# Designing a nanobody against methionine–tRNA ligase

The target, methionine–tRNA ligase (possibly a single domain of it): MITIEDFAKIDLRVGIVKKAKRIPGYTKLLKLEVDIGSEVRTLIAGIGEKYSPEELVGKRVIVVANLKPKKIAGVESQGMILAAVDDRNNIFLVTVEGEAPPGAKVR

The starting nanobody: QVQLVESGGGLVQAGDSLRLSCAASGRTDDFLTWGWFRQAPGKERERVASINLITGRTDYADSVKGRFTISRDNAKRTLYLQMNTLKPEDTAVYYCAALLYFLENYWGQGTQVTVSS

Predicted starting complex, target first:
């Protein structure tokens, strides 16, 4: 069990994907530029087998904005996006219903 | 890159045991979930057993609870599935799969398990 104080440590924000591209040499990794209101962040997501870069531009995603940065493929990911994973290991992006602005807090 | 290679499948009789192995290479420190899935002819792939590597929690499909045990050896970077009291209904291709930190999903090529009555 966690407390509401534990949950409050996580900074979740609405982001809008501004750019997406495949990373050369990686079949699954996408490099995303995501507008979180205050800035545009570079994020890595291993969803490229299910989502094409083209379909992601303009899509709203949920960003963990205070996650410790992590490098992969020579790129520093400044957070991560949320996804659901079902019993067959299928990946589903988490989004908002409606047109929440970039940077909107998720609580 | 991640590579997963299954071994240990075969043809056995109902009631027999088998142990499957999955050898992992590459970015194994990034694994969040590591598990076994299976696909019988004409059916969709289903989860058999998995380990959450952050919490240590194991999960089993109801059809295998009490008969199958998932385990791992961190030093050998190997995942195991001990399958006891095998039934013809367990006949399937068994796949090893890992879900990584950035949602990358890697699969092995599978190993056939056939249980005859």
């Amino acid at each position: 069990m966690i407390t509401i104080e534990d949950f409050a440590k996580i900074d979740l924000r609405v982001g809008i994907v501004k750019k997406a591209k495949r990373i050369p040499g990686y079949t699954k990794l996408l490099k995303l530029e995501v507008d979180i209101g205050s800035e545009v962040r570079t994020l890595i997501a291993g969803i490229g087998e299910k989502y094409s870069p083209e379909e992601l531009v303009g899509k709203r995603v949920i960003v963990v904005a205070n996650l410790k940065p992590k490098k992969i493929a020579g790129v520093e990911s400044q957070g991560m996006i949320l996804a659901a994973v079902d019993d067959r290991n299928n990946i589903f992006l988490v989004t908002v219903e409606g047109e929440a602005p970039p940077g909107a807090k998720v609580r | 890159q991640v590579q997963l290679v299954e071994s240990g499948g075969g043809l056995v009789q109902a009631g027999d045991s088998l142990r499957l192995s999955c050898a992992a290479s590459g970015r194994t420190d990034d694994f969040l979930t590591w598990g076994w899935f299976r696909q019988a002819p004409g059916k969709e792939r289903e989860r058999v057993a998995s380990i959450n590597l952050i919490t240590g929690r194991t999960d089993y499909a109801d059809s295998v609870k009490g008969r199958f045990t998932i385990s791992r050896d961190n030093a050998k970077r190997t995942l195991y599935l001990q399958m006891n009291t095998l039934k013809p209904e367990d006949t399937a291709v068994y796949y090893c799969a890992a879900l990584l930190y950035f949602l990358e999903n890697y699969w092995g090529q599978g190993t056939q398990v056939t249980v005859s009555s």

The site combines nonpolar strand residues of the target, including I72, M80, A83 and V85, with the basic residues K28, K70 and R88. The nanobody meets it mainly through CDR3, with further contacts from CDR1 and the framework. Numbering is sequential along each chain and follows no antibody scheme.

Nothing here is measured: the structures are modelled, and each effect on binding is a computational judgment of the modelled interface. Each design is made from, and compared with, the best one so far, called the parent. Edits always refer to the binder.

## CDR3 and the target's strands

Design 1. Binder L99 rests on target V85, and L103 on target I47 and A83. Binder F102 lies against target I44, K70, I72 and S77, with a backbone hydrogen bond to target G46. What do L99Y, F102L and L103K do together?

Prediction: Computed binding is far weaker, and the nanobody cannot be placed reliably. A lysine charge facing nonpolar side chains is a plausible cause, though the other edits may contribute.

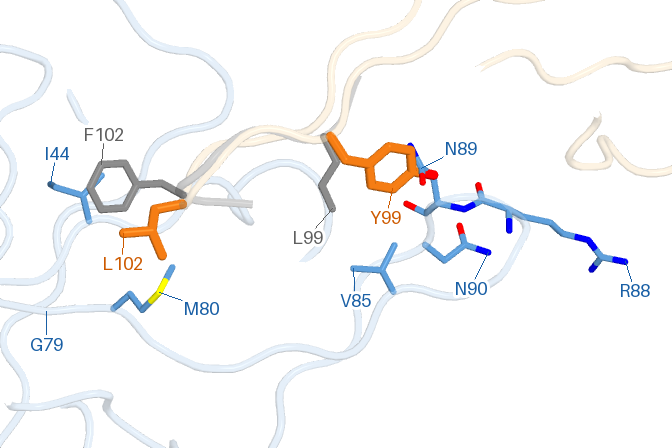
F102L and L99Y laid onto the parent's pose near target I44, M80 and V85, with old side chains gray, new ones orange and target residues blue. These views use one predicted model apiece and draw its polar contacts as dashes; a bond that most other predictions lack is treated as absent in the text.

Design 2. Binder Y101 touches target L67, K70 and M80, while L103 meets target I47 and A83. How does the pair Y101I and L103F fare?

Prediction: It is expected to enhance affinity, and this design becomes the parent. I101 keeps only target K70, but F103 spreads over target L82, A83, V85 and I91. Binder F102 gains target M80, and binder Q1 hydrogen-bonds to the backbone of target G25. The phenyl ring probably fills the nonpolar patch better than leucine, although neither edit is tested alone.

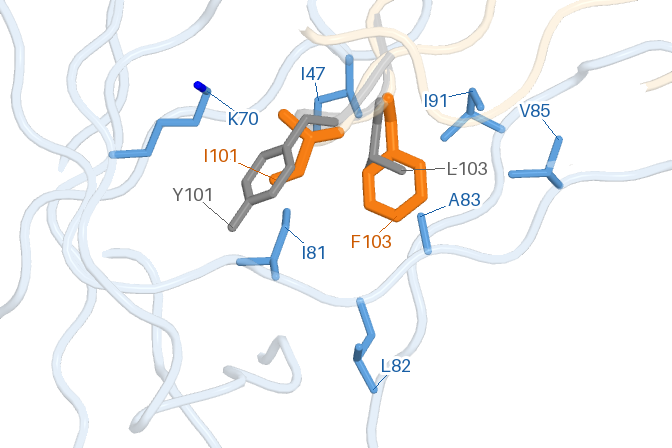
L103F and Y101I, with target K70, L82, A83, V85 and I91.

Design 3. Binder L99 contacts target V85, F102 sits among target I44, I72, S77 and M80, and E104 lies against target K28, L29 and G46. What follows from L99I, F102L and E104D?

Prediction: The edits are computed to be strongly unfavorable, leaving no dependable pose. Each preserves polarity but changes shape or reach, which suggests a close fit. F102L also appears in design 1, making it a suspect without proving it responsible.

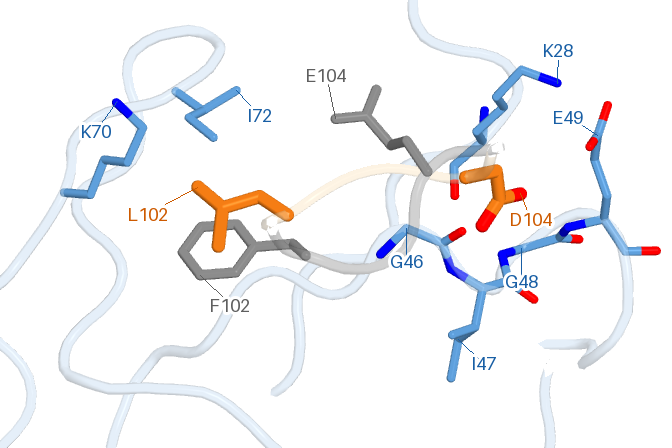
F102L and E104D laid onto the parent's pose beside target K28, G46, K70 and I72.

## Around target K70

Design 4. Binder D30 forms a salt bridge with target K70, and binder I101 leans on the same lysine. What is the effect of D30S with I101A?

Prediction: Binding is predicted to weaken greatly, and the bound arrangement becomes uncertain. Serine lacks the charge and alanine the bulk, so the pair may release target K70 from both CDR1 and CDR3.

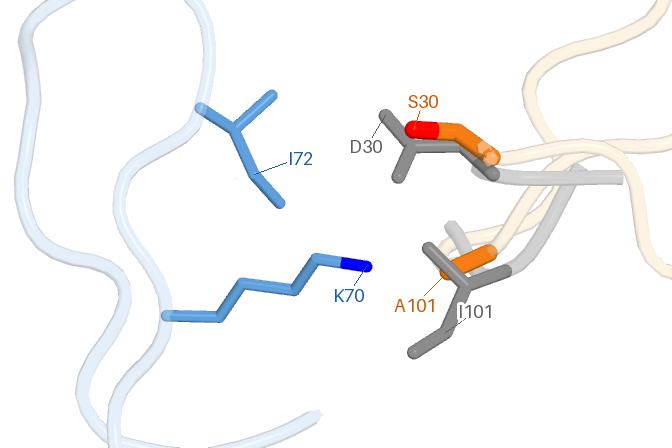
D30S and I101A near target K70 and I72.

Design 5. Binder L32 has no stable partner, and F102 touches target I44, I72, S77 and M80. Binder N105 hydrogen-bonds to target K28 and to both the backbone and side chain of target N89. What happens with L32Y, F102Y and N105Q?

Prediction: Predicted binding is stronger, and all three edits pass into the new parent. Y102 keeps the backbone bond to target G46 and now lies on target K70, I72 and M80. Q105 gives up the bond to the target N89 side chain but retains the others, Y32 finds no stable partner, and F103 loses target L82. Tyrosine may suit a spot where nonpolar surface meets a lysine, but the contacts do not single out one edit.

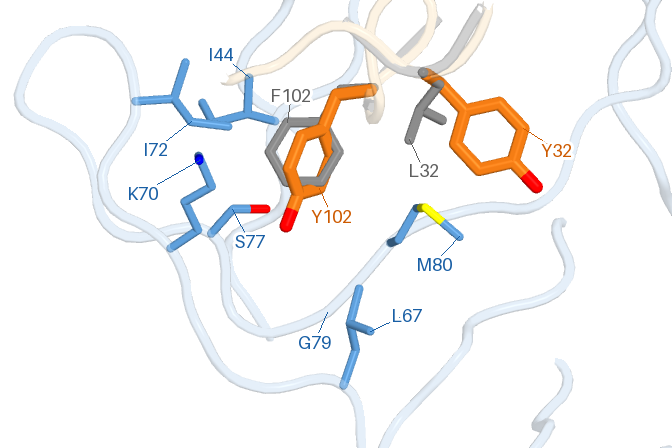
F102Y and L32Y, with target I44, K70, I72 and M80.

## CDR3 from target K28 to I91

Design 6. Binder E104 rests against target K28, L29 and G46, and Y106 also meets target K28. How do E104A and Y106D change binding?

Prediction: They are expected to reduce affinity. Both new residues only graze the old partners. Binder Y102 trades target K70 and M80 for L29, and binder E44 loses its packing against target R88. The shorter side chains probably lack reach, even though aspartate complements the charge of target K28.

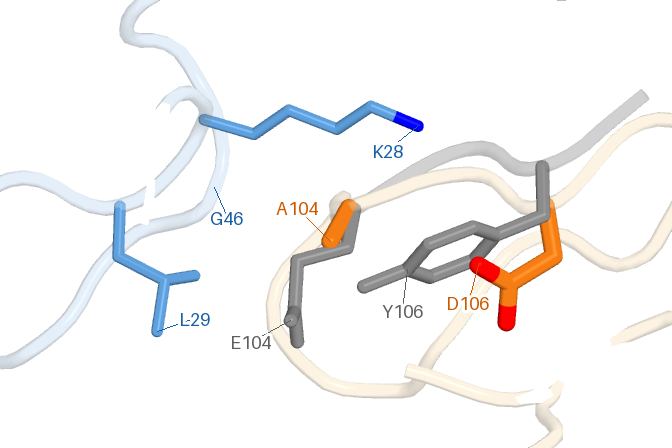
E104A and Y106D beside target K28, L29 and G46.

Design 7. Binder Y102 covers target K70, I72 and M80, while Y106 touches target K28. What comes of Y102D and Y106P?

Prediction: Modelled binding is much weaker, with no trustworthy pose. Aspartate would be costly to bury against isoleucine and methionine, and proline may distort the base of CDR3.

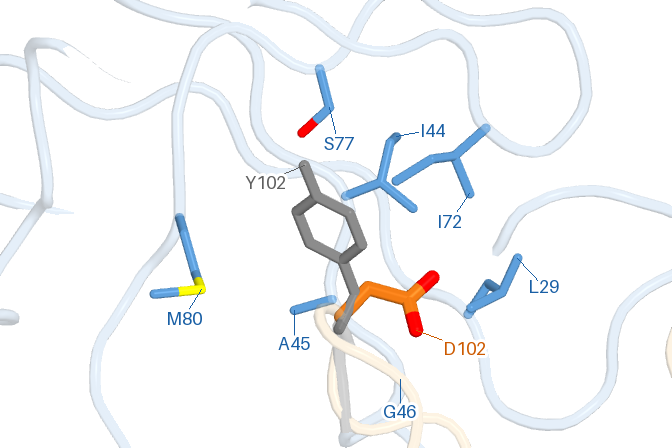
Y102D among target I44, G46, I72 and M80.

Design 8. Binder A97 and I101 now only brush target N89 and M80, respectively, while F103 sits on target A83, V85 and I91. What do A97G, I101Y and F103S do?

Prediction: The combination is computed to be highly unfavorable. S103 and Y101 make only glancing contacts, and G97 makes none that persist. Binder Y102 loses target K70, and E104 loses target K28. Leaving the nonpolar patch to a small polar serine is the likeliest cause, though glycine could also loosen the loop.

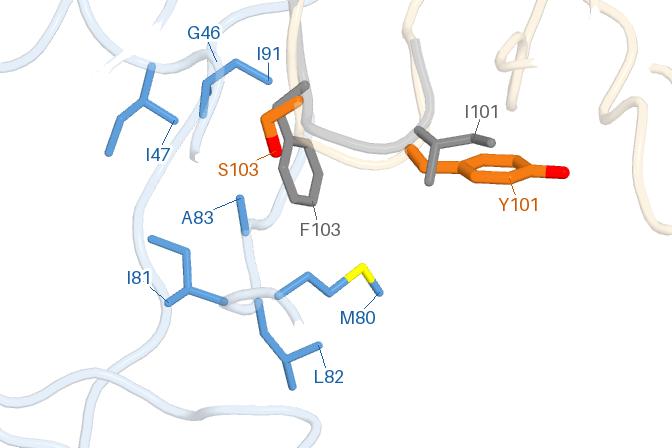
F103S and I101Y, with target I47, M80, A83 and I91.

Design 9. With binder F103 on target A83, V85 and I91, and Y106 on target K28, how do F103M and Y106R fare?

Prediction: A large drop in affinity is expected. M103 reaches target G46, I47, A83 and I91 but misses V85, and R106 has no lasting contact. Binder Q105 loses its bond to target K28, and Y102 exchanges target K70 and M80 for L29, although binder R47 gains packing against target D87. Arginine may be repelled by target K28, and flexible methionine may anchor the loop less well than a ring.

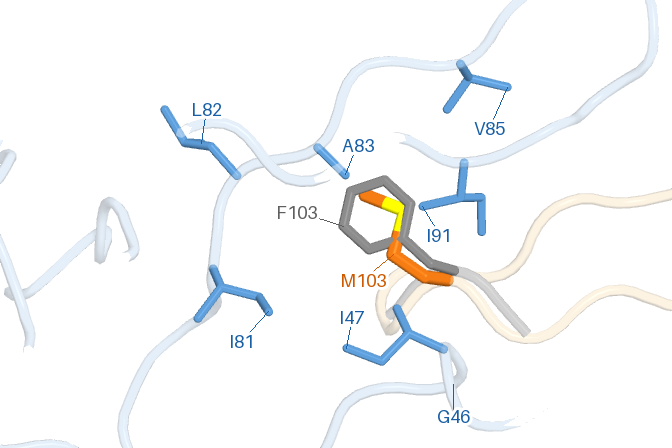
F103M among target I47, A83, V85 and I91.

## CDR1 and the surface near target I72

Design 10. Binder R27 skims target I72, Y102 contacts target K70, I72 and M80, and Y106 meets target K28. What results from R27Y, Y102W and Y106W?

Prediction: Predicted binding is about unchanged, so the parent stays. W102 retains target K70, I72 and the G46 bond but not M80, W106 keeps target K28, and Y27 has no consistent contact. Both CDR3 positions seem to tolerate a larger ring, although opposing effects could cancel.

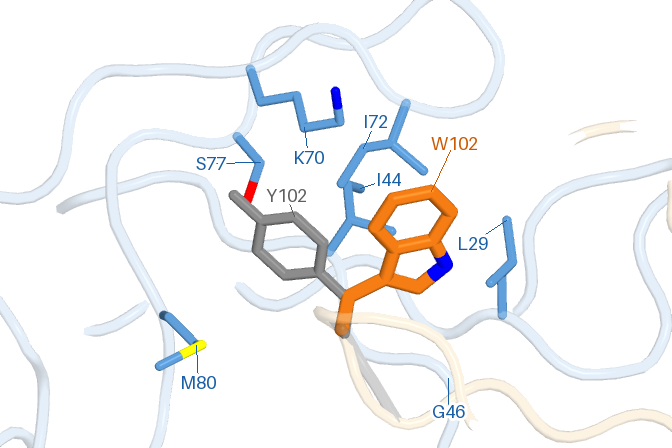
Y102W beside target G46, K70, I72 and M80.

Design 11. Binder R27 lightly touches target I72, and D30 pairs with target K70. How does the interface respond to R27S and D30E?

Prediction: The pair is predicted to weaken binding. E30 keeps the salt bridge and adds packing against target K70, but S27 has no stable contact, and binder E104 and Y106 both lose target K28. The longer acid might shift the nanobody, but the local contacts do not explain the result.

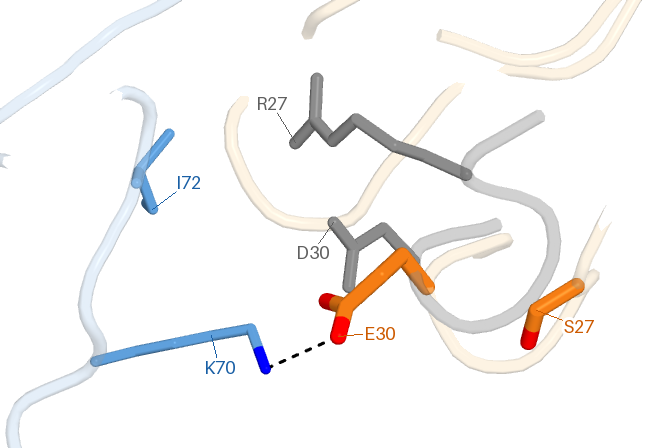
D30E and R27S near target K70 and I72.

Design 12. Binder D30 offers its charge to target K70, while Y102 lies across target K70, I72 and M80. What about D30F with Y102G?

Prediction: Computed binding falls sharply. F30 does not settle on the target, and G102 keeps only the backbone bond to target G46. That bond apparently cannot make up for losing the ring and the salt bridge together.

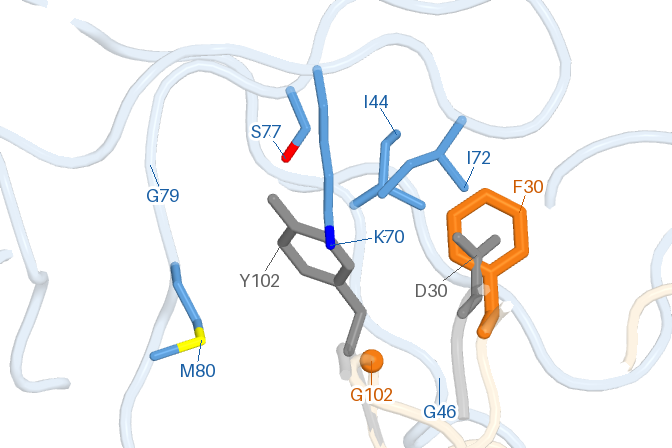
Y102G and D30F, with target G46, K70, I72 and M80.

## The middle of CDR3

Design 13. Binder Y102 touches target K70, I72 and M80, F103 touches target A83, V85 and I91, and Y106 touches target K28. What follows from Y102Q, F103P and Y106K?

Prediction: These edits are expected to reduce affinity greatly, and no reliable pose emerges. Lost aromatic packing, a backbone constrained by proline and a positive charge near target K28 could each contribute.

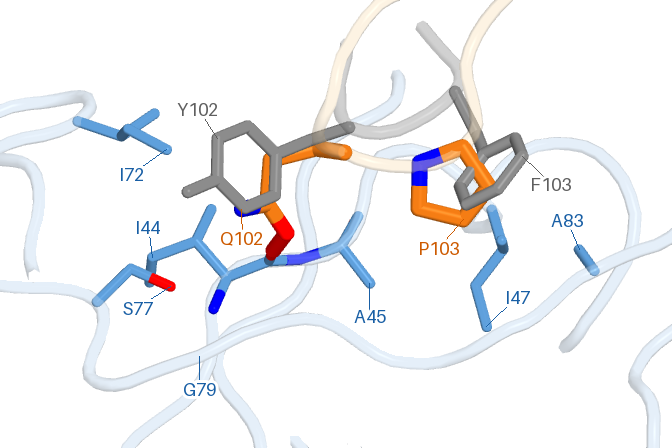
Y102Q and F103P near target I44, I47, I72 and A83.

Design 14. Binder D30 bridges to target K70, Y102 rests on target K70, I72 and M80, and F103 on target A83, V85 and I91. How do D30P, Y102H and F103W fare?

Prediction: Predicted binding is weaker. W103 keeps the old partners, adds target I47 and hydrogen-bonds to the backbone of target I81. However, H102 retains only target I72 and the G46 bond, and P30 scarcely reaches target K70. Tryptophan appears to fit, so the cost may lie in the lost salt bridge and the smaller ring at 102.

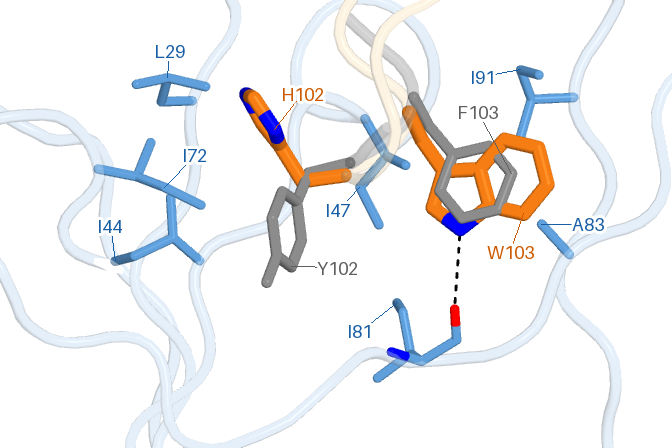
F103W and Y102H among target I47, I72, I81, A83 and I91.

Design 15. Binder Y102 faces target K70, I72 and M80, F103 faces target A83, V85 and I91, and E104 faces target K28, L29 and G46. What do Y102R, F103M and E104F do?

Prediction: They are computed to be very unfavorable, and the nanobody's placement is unresolved. Adding a positive charge near target K70 while removing an acid near target K28 probably suits this site poorly, and losing the ring at 103 may add to the cost.

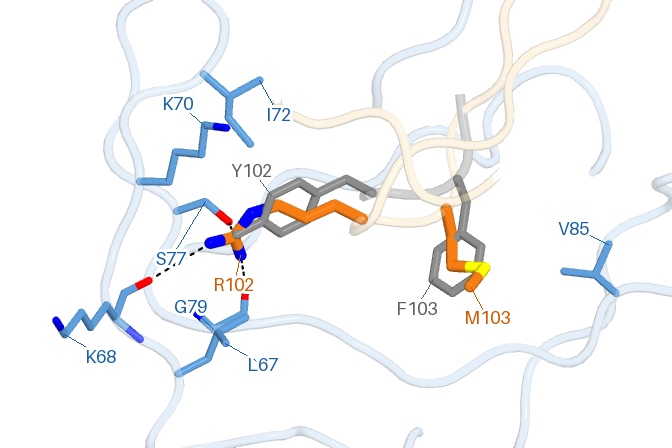
Y102R and F103M, with target K70, I72 and V85.

Design 16. The same binder residues, Y102, F103 and E104, lie by target I72, A83 and K28, respectively. What happens with Y102W, F103Y and E104P?

Prediction: Binding is predicted to be far weaker, without a credible pose. Since W102 is tolerated in design 10, suspicion falls on a hydroxyl entering the nonpolar patch at 103, or on proline removing the acid and constraining the backbone at 104.

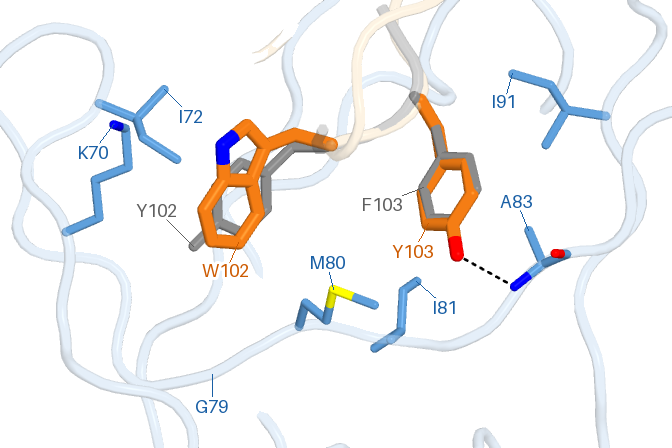
Y102W and F103Y beside target I72, M80, A83 and I91.

## The whole interface

The best overall is design 5, which carries L32Y, Y101I, F102Y, L103F and N105Q. Its interface is modelled with confidence, and its predicted binding is far stronger than that of the starting nanobody.

Its sequence: QVQLVESGGGLVQAGDSLRLSCAASGRTDDFYTWGWFRQAPGKERERVASINLITGRTDYADSVKGRFTISRDNAKRTLYLQMNTLKPEDTAVYYCAALLIYFEQYWGQGTQVTVSS

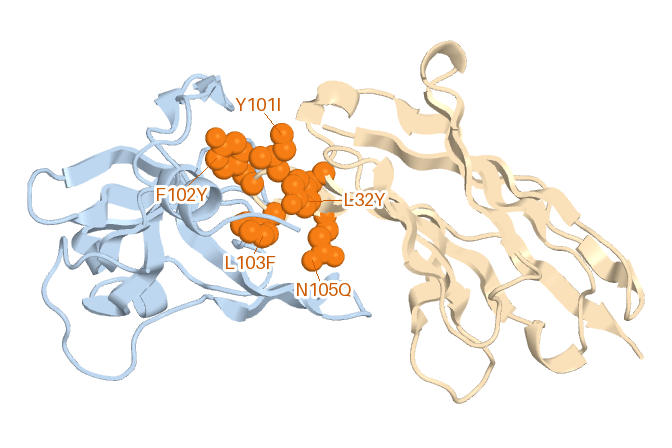
The final complex, with the target pale blue, the binder pale orange and side chains that differ from the start as orange spheres.

The predictions favor neighboring aromatic residues at binder positions 102 and 103. Tyrosine at 102 covers target K70, I72 and M80 while its backbone bonds to target G46, and tryptophan appears acceptable there. Phenylalanine at 103 covers target A83, V85 and I91, with binder L99 also on V85.

Around this core, they favor binder D30 paired with target K70, binder E104 and an aromatic residue at 106 against target K28, and binder Q105 hydrogen-bonded to target K28 and N89. The framework contacts go untested: binder E44 and R47 form salt bridges with target R88 and D87, binder R45 bonds to target R88 through its backbone, and binder F37 and W107 rest on target N89.

The predictions disfavor designs with small or charged residues at 102 or 103, proline within CDR3, shortened side chains at 104 and 106, positive charge facing the target's lysines, or loss of the acid at 30. Because every design combines edits, these preferences are inferred from patterns across the designs.